Substitutions in an antibody Fv against the YieP HTH domain

The target is the gntR-type HTH domain of YieP, an uncharacterized transcriptional regulator from Escherichia coli.

Target sequence: KNLSYVLAEKLAQRILKGEYEPGTILPGEIELGEQFGVSRTAVREAVKTLTAKGMVLPRPRIGTRVMPQ

Starting VH and VL, each numbered sequentially: VH: EVQLVESGGGLVQPGRSLTLSCGASGFTFSKYDMHWVRQAPGKGLEWVSGIDPKFGFAGYADSVKGRFIISRDNAKNSLYLHMRSLTAEDTALYYCAKDKSTDPFEVGGLDYWGQGTLVTVSS VL: QSVLTQPPSVSAAPGQKVAISCSGSTSNIEKGYVSWYQQFPGTAPKLLLYDDDKRPSGIPDRFSGSKSGTSATLGITGLQTGDEAVYFCSTDLLNDIGSLFGGGTKLTVL

Backbone model:
């Protein structure tokens, strides 16, 4: 079971359901790792997947922002 | 040659507002995140705010959130910091700084800084 | 809340080497990305190292960075009198807001 894939699917569903308003900050890598019980590497791969789908925009120092769908 | 030139600093009374400007040249301003970092006299550095080039997403330090607004005008190669409700703790040299990286998964440092503009908040 | 701790000062003679430490935590140094800045009196900071150990163009290889656990280190070899400055460490996290800076270390070259 690929933990990064599972995390990416969960976050994508939350975004698609509107649990995060566009422009808001996704929780940081450490917080997401703790919330979902996964490694920081798995969180990073999940965020990369969401970025490739156009769902989030990661920017160092500014935060990872949820994109409009 | 990359250049960042801050202006708009000065002596202001507590509770007042002030807008800082930063003119940029020597790079494609519209491609880079831009930041304000301040340094109180004789003290260290504190990141204040940053803004992305395309969508205007802005981040703020807790110490200034709700009082400061960062903005940019890519057509004028300019970065701004509107500071409201100033207190003595805001007294500092304010630097405009360029983010090194355009890659969303590369964490670079702040590779170019201006010389700063001094804001003094005194009653 | 988070603090990066640096010694207030270090010193060494020309031609020698020094190490400047930056102590923090799992959440800021170990899991973060460390940068180092050089600041001469009356001037803006200058980026020396980023991403723990990478040098931007124009920075000589006598400046080096390393990280172990919750501590990061700036190494300077072949010290020159022109290296006398204050050195700041900083950390960033990929998805978090802001940068955290250390208090700075004044390097004196005697």
């Amino acid at each position: 079971k690929n933990l990064s894939y599972v995390l990416a699917e969960k976050l994508a569903q939350r975004i698609l359901k509107g649990e995060y308003e566009p422009g808001t900050i996704l929780p940081g890598e450490i917080e997401l790792g703790e919330q979902f019980g996964v490694s920081r590497t798995a969180v990073r791969e999940a965020v990369k997947t969401l970025t490739a789908k156009g769902m989030v925009l990661p920017r160092p120092r500014i935060g990872t922002r949820v994109m409009p769908q | 040659e990359v250049q960042l030139v801050e202006s708009g600093g000065g002596l202001v009374q507590p509770g007042r507002s002030l807008t800082l400007s930063c003119g940029a040249s020597g790079f494609t301003f519209s491609k880079y995140d831009m930041h304000w970092v301040r340094q109180a006299p004789g003290k260290g550095l504190e990141w204040v705010s940053g803004i992305d080039p395309k969508f205007g997403f802005a981040g703020y330090a807790d110490s200034v959130k709700g009082r400061f607004i960062i903005s940019r005008d890519n057509a004028k190669n300019s970065l701004y910091l509107h500071m409201r409700s100033l207190t003595a703790e805001d007294t500092a040299l304010y630097y405009c700084a360029k983010d090194k990286s355009t890659d969303p998964f590369e964490v670079g440092g702040l590779d170019y800084w201006g010389q700063g503009t001094l804001v003094t908040v005194s009653s | 809340q988070s603090v990066l701790t640096q010694p207030p000062s270090v010193s060494a003679a020309p031609g020698q080497k020094v190490a400047i430490s930056c102590s923090g935590s799992t959440s800021n140094i170990e899991k973060g990305y460390v940068s180092w800045y050089q600041q001469f009196p009356g001037t803006a900071p200058k980026l020396l190292l980023y991403d723990d150990d990478k040098r931007p163009s124009g920075i000589p290889d006598r400046f080096s960075g390393s990280k172990s656990g919750t501590s990061a280190t700036l190494g300077i070899t072949g010290l020159q009198t022109g290296d006398e400055a204050v050195y700041f460490c900083s950390t960033d996290l990929l998805n978090d807001i802001g940068s955290l800076f250390g208090g700075g270390t004044k390097l004196t070259v005697l």

Every structure and outcome here reflects a computer prediction of the interface, not a laboratory measurement.

Trial 1. Q: Do the predictions advise avoiding VH L110R, in CDR-H3?
A: Yes, predicted binding drops sharply. The leucine rests against target R61, whereas the variant cannot be placed on the target reliably. A second positive charge beside that arginine probably repels it. The starting design remains the parent sequence.

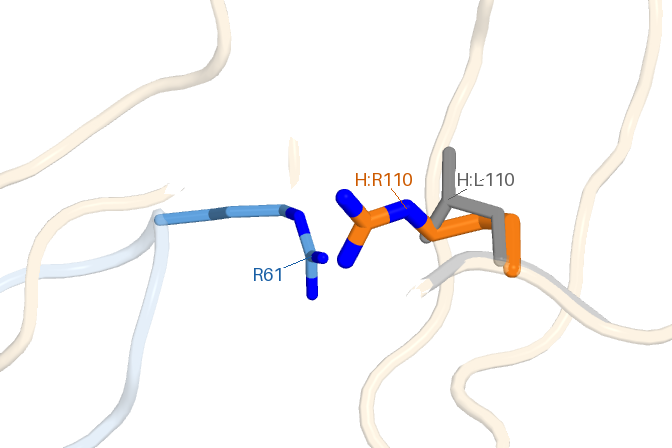
VH L110R overlaid on the earlier pose beside target R61, with the old side chain gray, the new one orange and target residues blue. The close-ups each come from a single predicted structure, whose polar contacts are dashed; the text counts only contacts that most of the models share.

Trial 2. Q: Where does the CDR-L1 variant VL Y33Q land relative to the parent sequence?
A: On par, as modelled. The tyrosine hydrogen-bonds to target R44, which glutamine only grazes, and VL L94 slips off target E29. Both contacts appear dispensable, but without a gain the tyrosine stays.

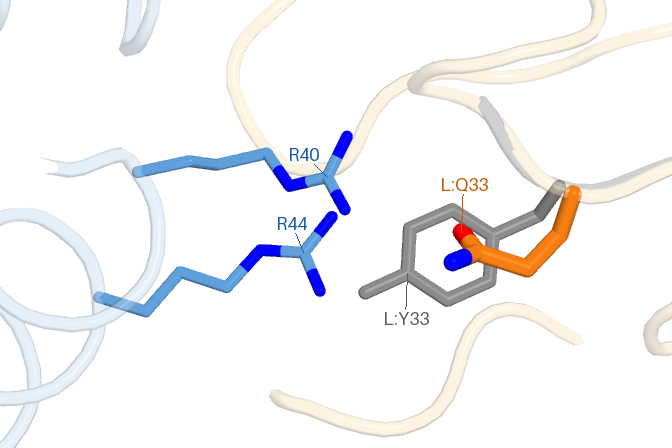
VL Y33Q with target R40 and R44.

Trial 3. Q: Would VH D99Q/VL S99D be expected to bind weaker than the parent sequence, or stronger?
A: Stronger, most likely. These CDR3 residues trade roles around target R61: VH 99 goes from a salt bridge to a hydrogen bond, while VL 99 goes from a hydrogen bond to a salt bridge with packing. Nearby, VH D52 gains contact with target R59 and VL I97 with target I62, though some other packing is lost. The acid may be better placed on VL, but neither substitution is tested alone. Both enter the parent sequence.

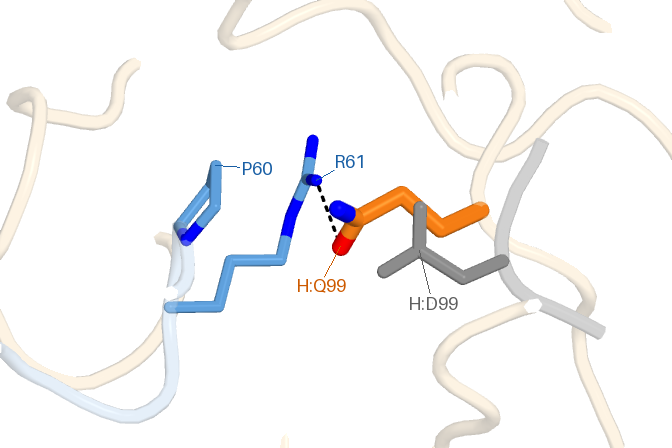
VH D99Q with target P60 and R61.

Trial 4. Q: How would you characterise the impact of VH D33Q, in CDR-H1, on the modelled bound state?
A: It is essentially unaltered. Aspartate forms a salt bridge with target R59 and touches I62; glutamine lies against R59 and hydrogen-bonds to the target's P60 backbone. VH D52 takes over the salt bridge, which may compensate. The parent sequence keeps aspartate.

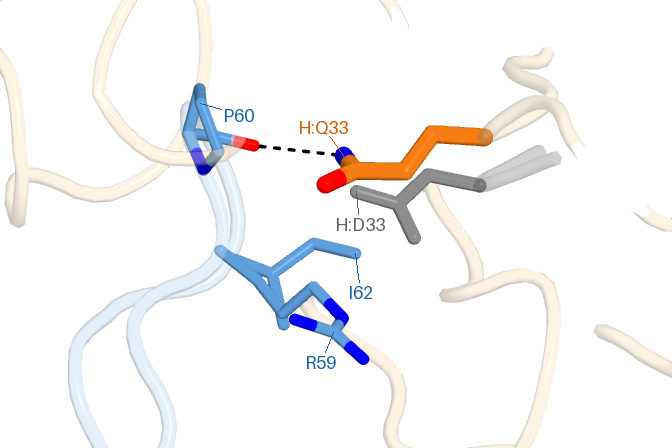
VH D33Q with target R59, P60 and I62.

Trial 5. Q: Should VL N95G, in CDR-L3, be avoided?
A: Not necessarily; it is predicted to be neutral. Asparagine packs and hydrogen-bonds against target T64, while glycine merely brushes that area. VL D96 also loses hydrogen bonds to the target backbone, and VL I97 reaches target I25. The loop seems to tolerate this rearrangement, which is not carried forward.

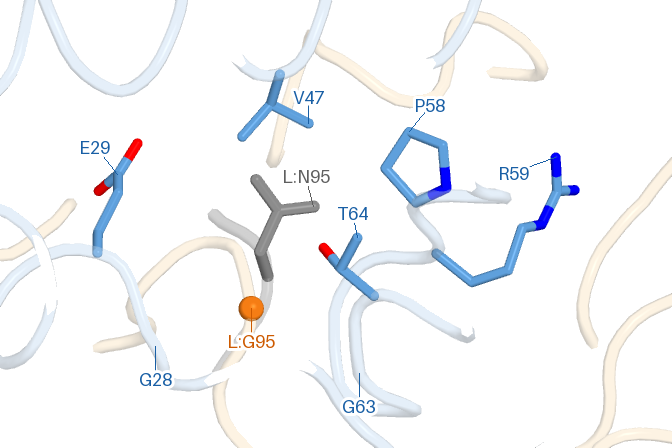
VL N95G with nearby target residues, including G28, G63 and T64.

Trial 6. Q: Where do the predictions place the CDR-L3 variant VL L93F against the parent sequence?
A: About level. Leucine and phenylalanine both lean on target I30, so either hydrophobic side chain seems to serve. Neighbouring residues gain some packing, while VL D96 loses its hydrogen bond to the target's E29 backbone. Leucine stays.

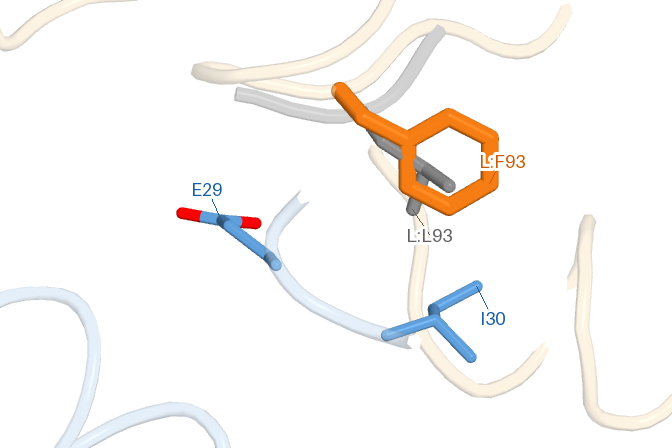
VL L93F with target E29 and I30.

Trial 7. Q: Is VL G98E, also in CDR-L3, predicted to weaken binding or strengthen it?
A: To weaken it greatly. Glycine makes a backbone-to-backbone hydrogen bond with target R61, whereas glutamate finds no consistent contact. An acid might seem to suit arginine, but this position probably needs glycine's small size or backbone freedom. The substitution is dropped.

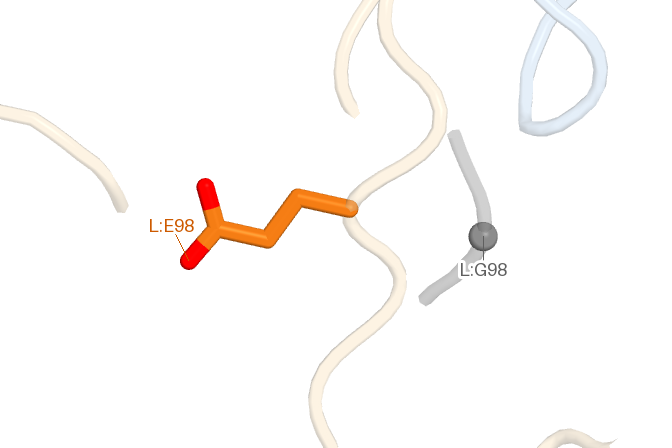
VL G98E, with the old binder overlaid on the new pose and no target residue near enough to draw.

Trial 8. Q: What does VH G109I/VL K31R do to the computed bound state?
A: It strongly destabilises it. In CDR-L1, arginine keeps lysine's packing on target I30 and its backbone hydrogen bond to target R40. In CDR-H3, position 109 only skims target R61 either way, but VH Q99 loses its hydrogen bond to that arginine and VH D33 leaves target I62. The bulky isoleucine may distort the loop, though the pairing leaves the cause uncertain. Neither is kept.

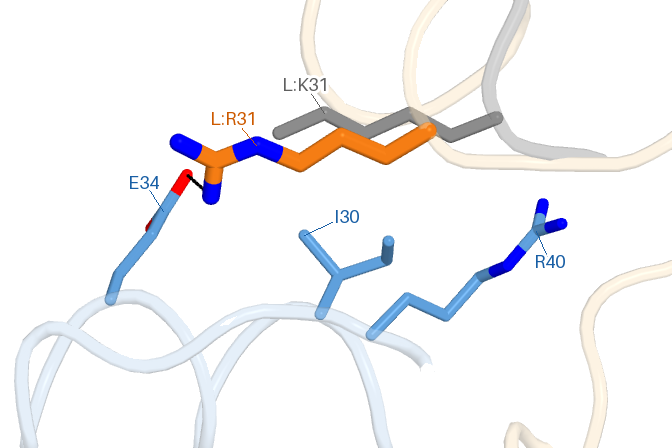
VL K31R with target I30, E34 and R40.

Trial 9. Q: Is VH T102I, in CDR-H3, a substitution to avoid?
A: No, it boosts predicted binding. Both side chains sit at the fringe of target R59, and VL Y33 loses its hydrogen bond to target R44, so the contacts do not explain the gain. Isoleucine joins the parent sequence.

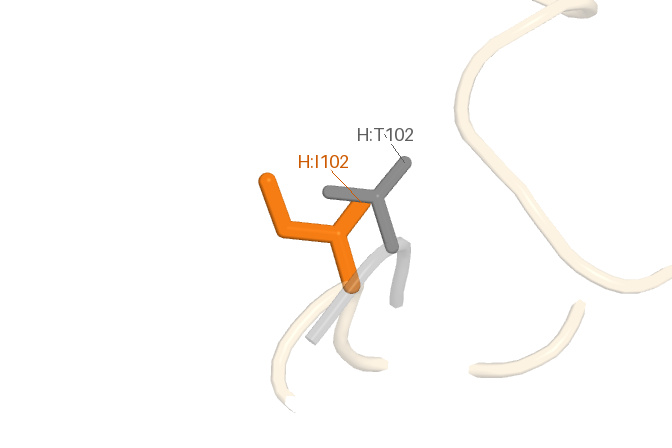
VH T102I, with no target residue near enough to draw.

Trial 10. Q: Where does VH L110P land relative to the parent sequence?
A: On par in the predictions. Proline gives up most of leucine's contact with target R61, and VL D92 loses a salt bridge to target R40. Perhaps in compensation, VH W47 meets R61, and VH D33 and Q99 meet target P60. The trouble in trial 1 therefore seems to be adding arginine, more than losing leucine. The parent sequence is unchanged.

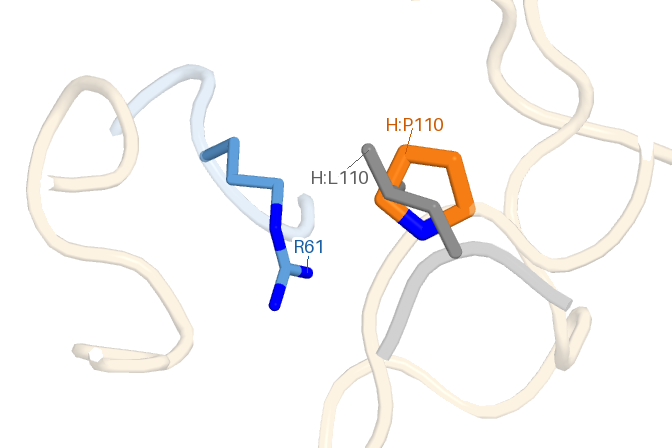
VH L110P with target R61.

Trial 11. Q: Would you expect VH I51P/VL L94A to bind weaker or stronger?
A: Far weaker, most likely, and no dependable pose emerges. In the parent sequence, VH I51 of CDR-H2 hardly reaches target I62, while VL L94 of CDR-L3 covers target I30 and E31. Proline could disrupt the local backbone, and alanine would remove packing. Either might be responsible, and both are discarded.

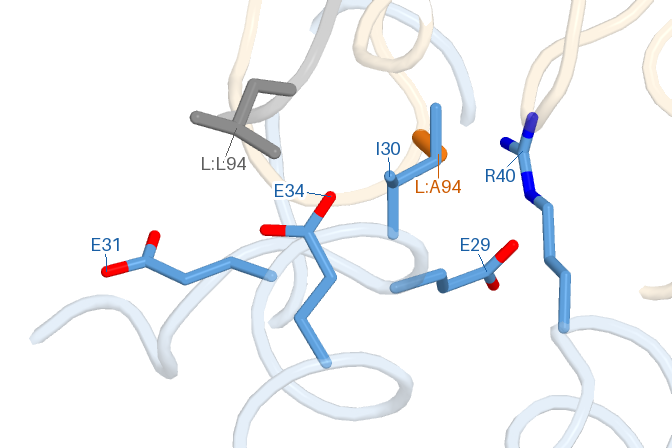
VL L94A overlaid on the earlier pose, with target E29, I30, E31, E34 and R40.

Trial 12. Q: How would you characterise the effect of VL L94K on the bound state?
A: It is predicted to be stabilised. Lysine retains leucine's packing against target I30 and E31, and adds a backbone-to-backbone hydrogen bond with E31 and a salt bridge with target E34. Its long carbon chain and charged tip appear well matched to this partly hydrophobic, partly acidic helix. It enters the parent sequence.

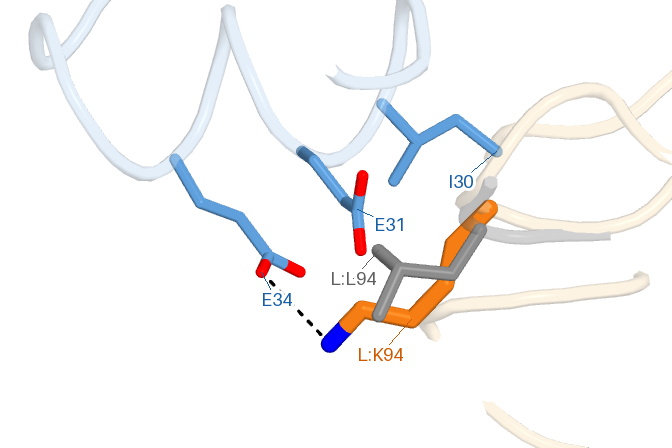
VL L94K with target I30, E31 and E34.

Trial 13. Q: Should VH G108D, in CDR-H3, be avoided?
A: Not necessarily; computed binding is much the same. Aspartate keeps glycine's backbone hydrogen bond to target R61 and adds a salt bridge. However, VH V107 loses its own backbone bond to R61, and VL Y33 leaves target R44, which may cancel the benefit. Glycine stays.

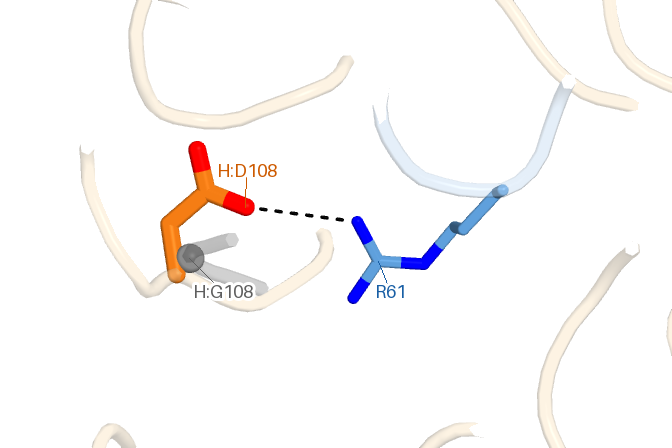
VH G108D with target R61.

Trial 14. Q: How does VH I51E/VH I102D compare with the parent sequence?
A: It is modelled as about equal. Before and after, position 51 only grazes target I62, and position 102 only grazes target R59. Tolerance of both acids suggests that neither site strictly needs a hydrophobic residue, which leaves the gain in trial 9 unexplained. Both isoleucines remain.

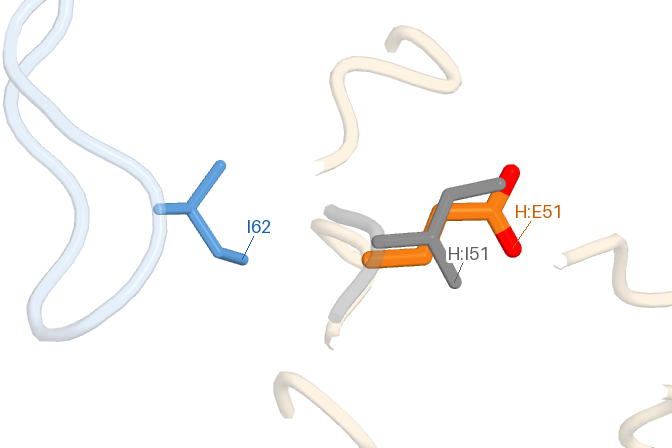
VH I51E with target I62.

Trial 15. Q: Would VH L110R/VL D96S be predicted to bind weaker or stronger?
A: Much weaker, with no trustworthy pose. In the parent sequence, VH L110 rests on target R61, and VL D96 of CDR-L3 hydrogen-bonds to the target backbone at E29, R61 and I62. Serine would remove a like charge near E29, but VH L110R was already very damaging alone, so serine's own effect cannot be judged. Neither is adopted.

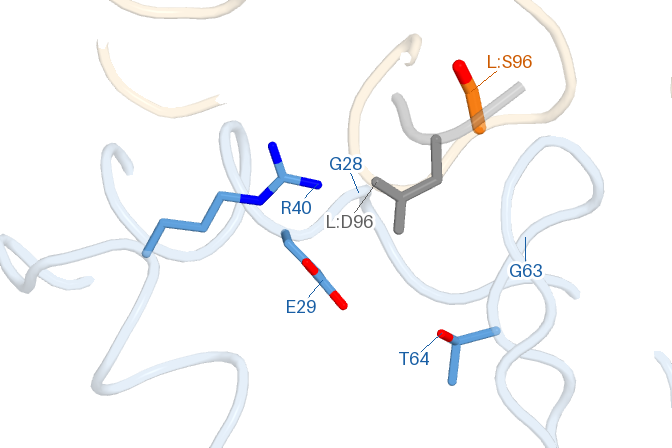
VL D96S overlaid on the earlier pose, with target G28, E29, R40, G63 and T64.

Trial 16. Q: What impact does VH D33V/VL I97H have on the modelled bound state?
A: It is destabilised. Valine loses aspartate's salt bridge to target R59 and most of its contact with target I62. Histidine, in CDR-L3, gives up isoleucine's packing on I62 and only brushes target R61. VH D52 again takes over the salt bridge, so uncovering I62 from both sides may be the greater cost, though neither substitution is isolated. The parent sequence stands.

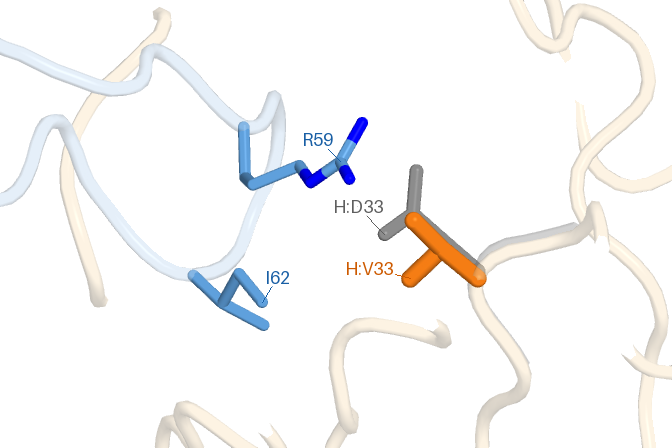
VH D33V with target R59 and I62.

The best design carries VH D99Q/T102I and VL L94K/S99D, and is predicted to bind far better than the starting design, with a confidently modelled interface.

Final sequences: VH: EVQLVESGGGLVQPGRSLTLSCGASGFTFSKYDMHWVRQAPGKGLEWVSGIDPKFGFAGYADSVKGRFIISRDNAKNSLYLHMRSLTAEDTALYYCAKQKSIDPFEVGGLDYWGQGTLVTVSS VL: QSVLTQPPSVSAAPGQKVAISCSGSTSNIEKGYVSWYQQFPGTAPKLLLYDDDKRPSGIPDRFSGSKSGTSATLGITGLQTGDEAVYFCSTDLKNDIGDLFGGGTKLTVL

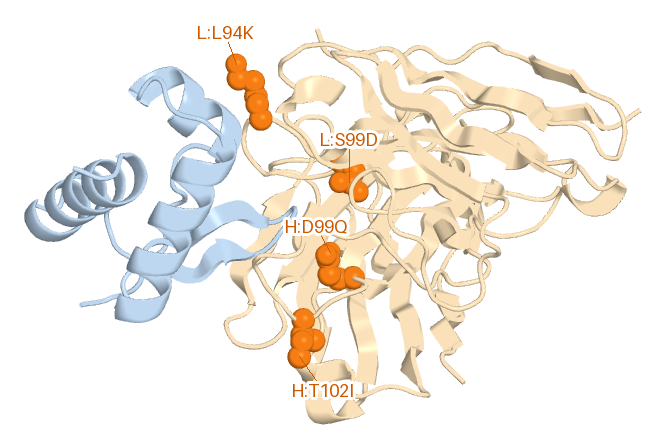
The final complex, with the target pale blue, the binder pale orange and the substituted side chains as orange spheres.

What does this target want from a binder? The predictions favour a snug, polar pocket for target R61, with an acid at VL 99 paired with glutamine at VH 99, and backbone hydrogen bonds from VH V107, VH G108 and VL G98. Beside it, they favour an acid for target R59, at VH 33 or 52, and packing on target I62, supplied by VH D33 and VL I97. Lysine at VL 94 suits the target's I30, E31 and E34. Isoleucine at VH 102 is preferred to threonine, for unclear reasons.

Aromatic residues, untested here, cover the target's hydrophobic patches: VH F55 and F57 lie on L57 and M67, and VH F105 on V47, K48, T51 and P58.

The predictions argue against arginine at VH 110, glutamate at VL 98 and, less certainly because they came with other substitutions, bulk at VH 109 and proline at VH 51. An added salt bridge is not necessarily a gain when neighbouring contacts are lost with it.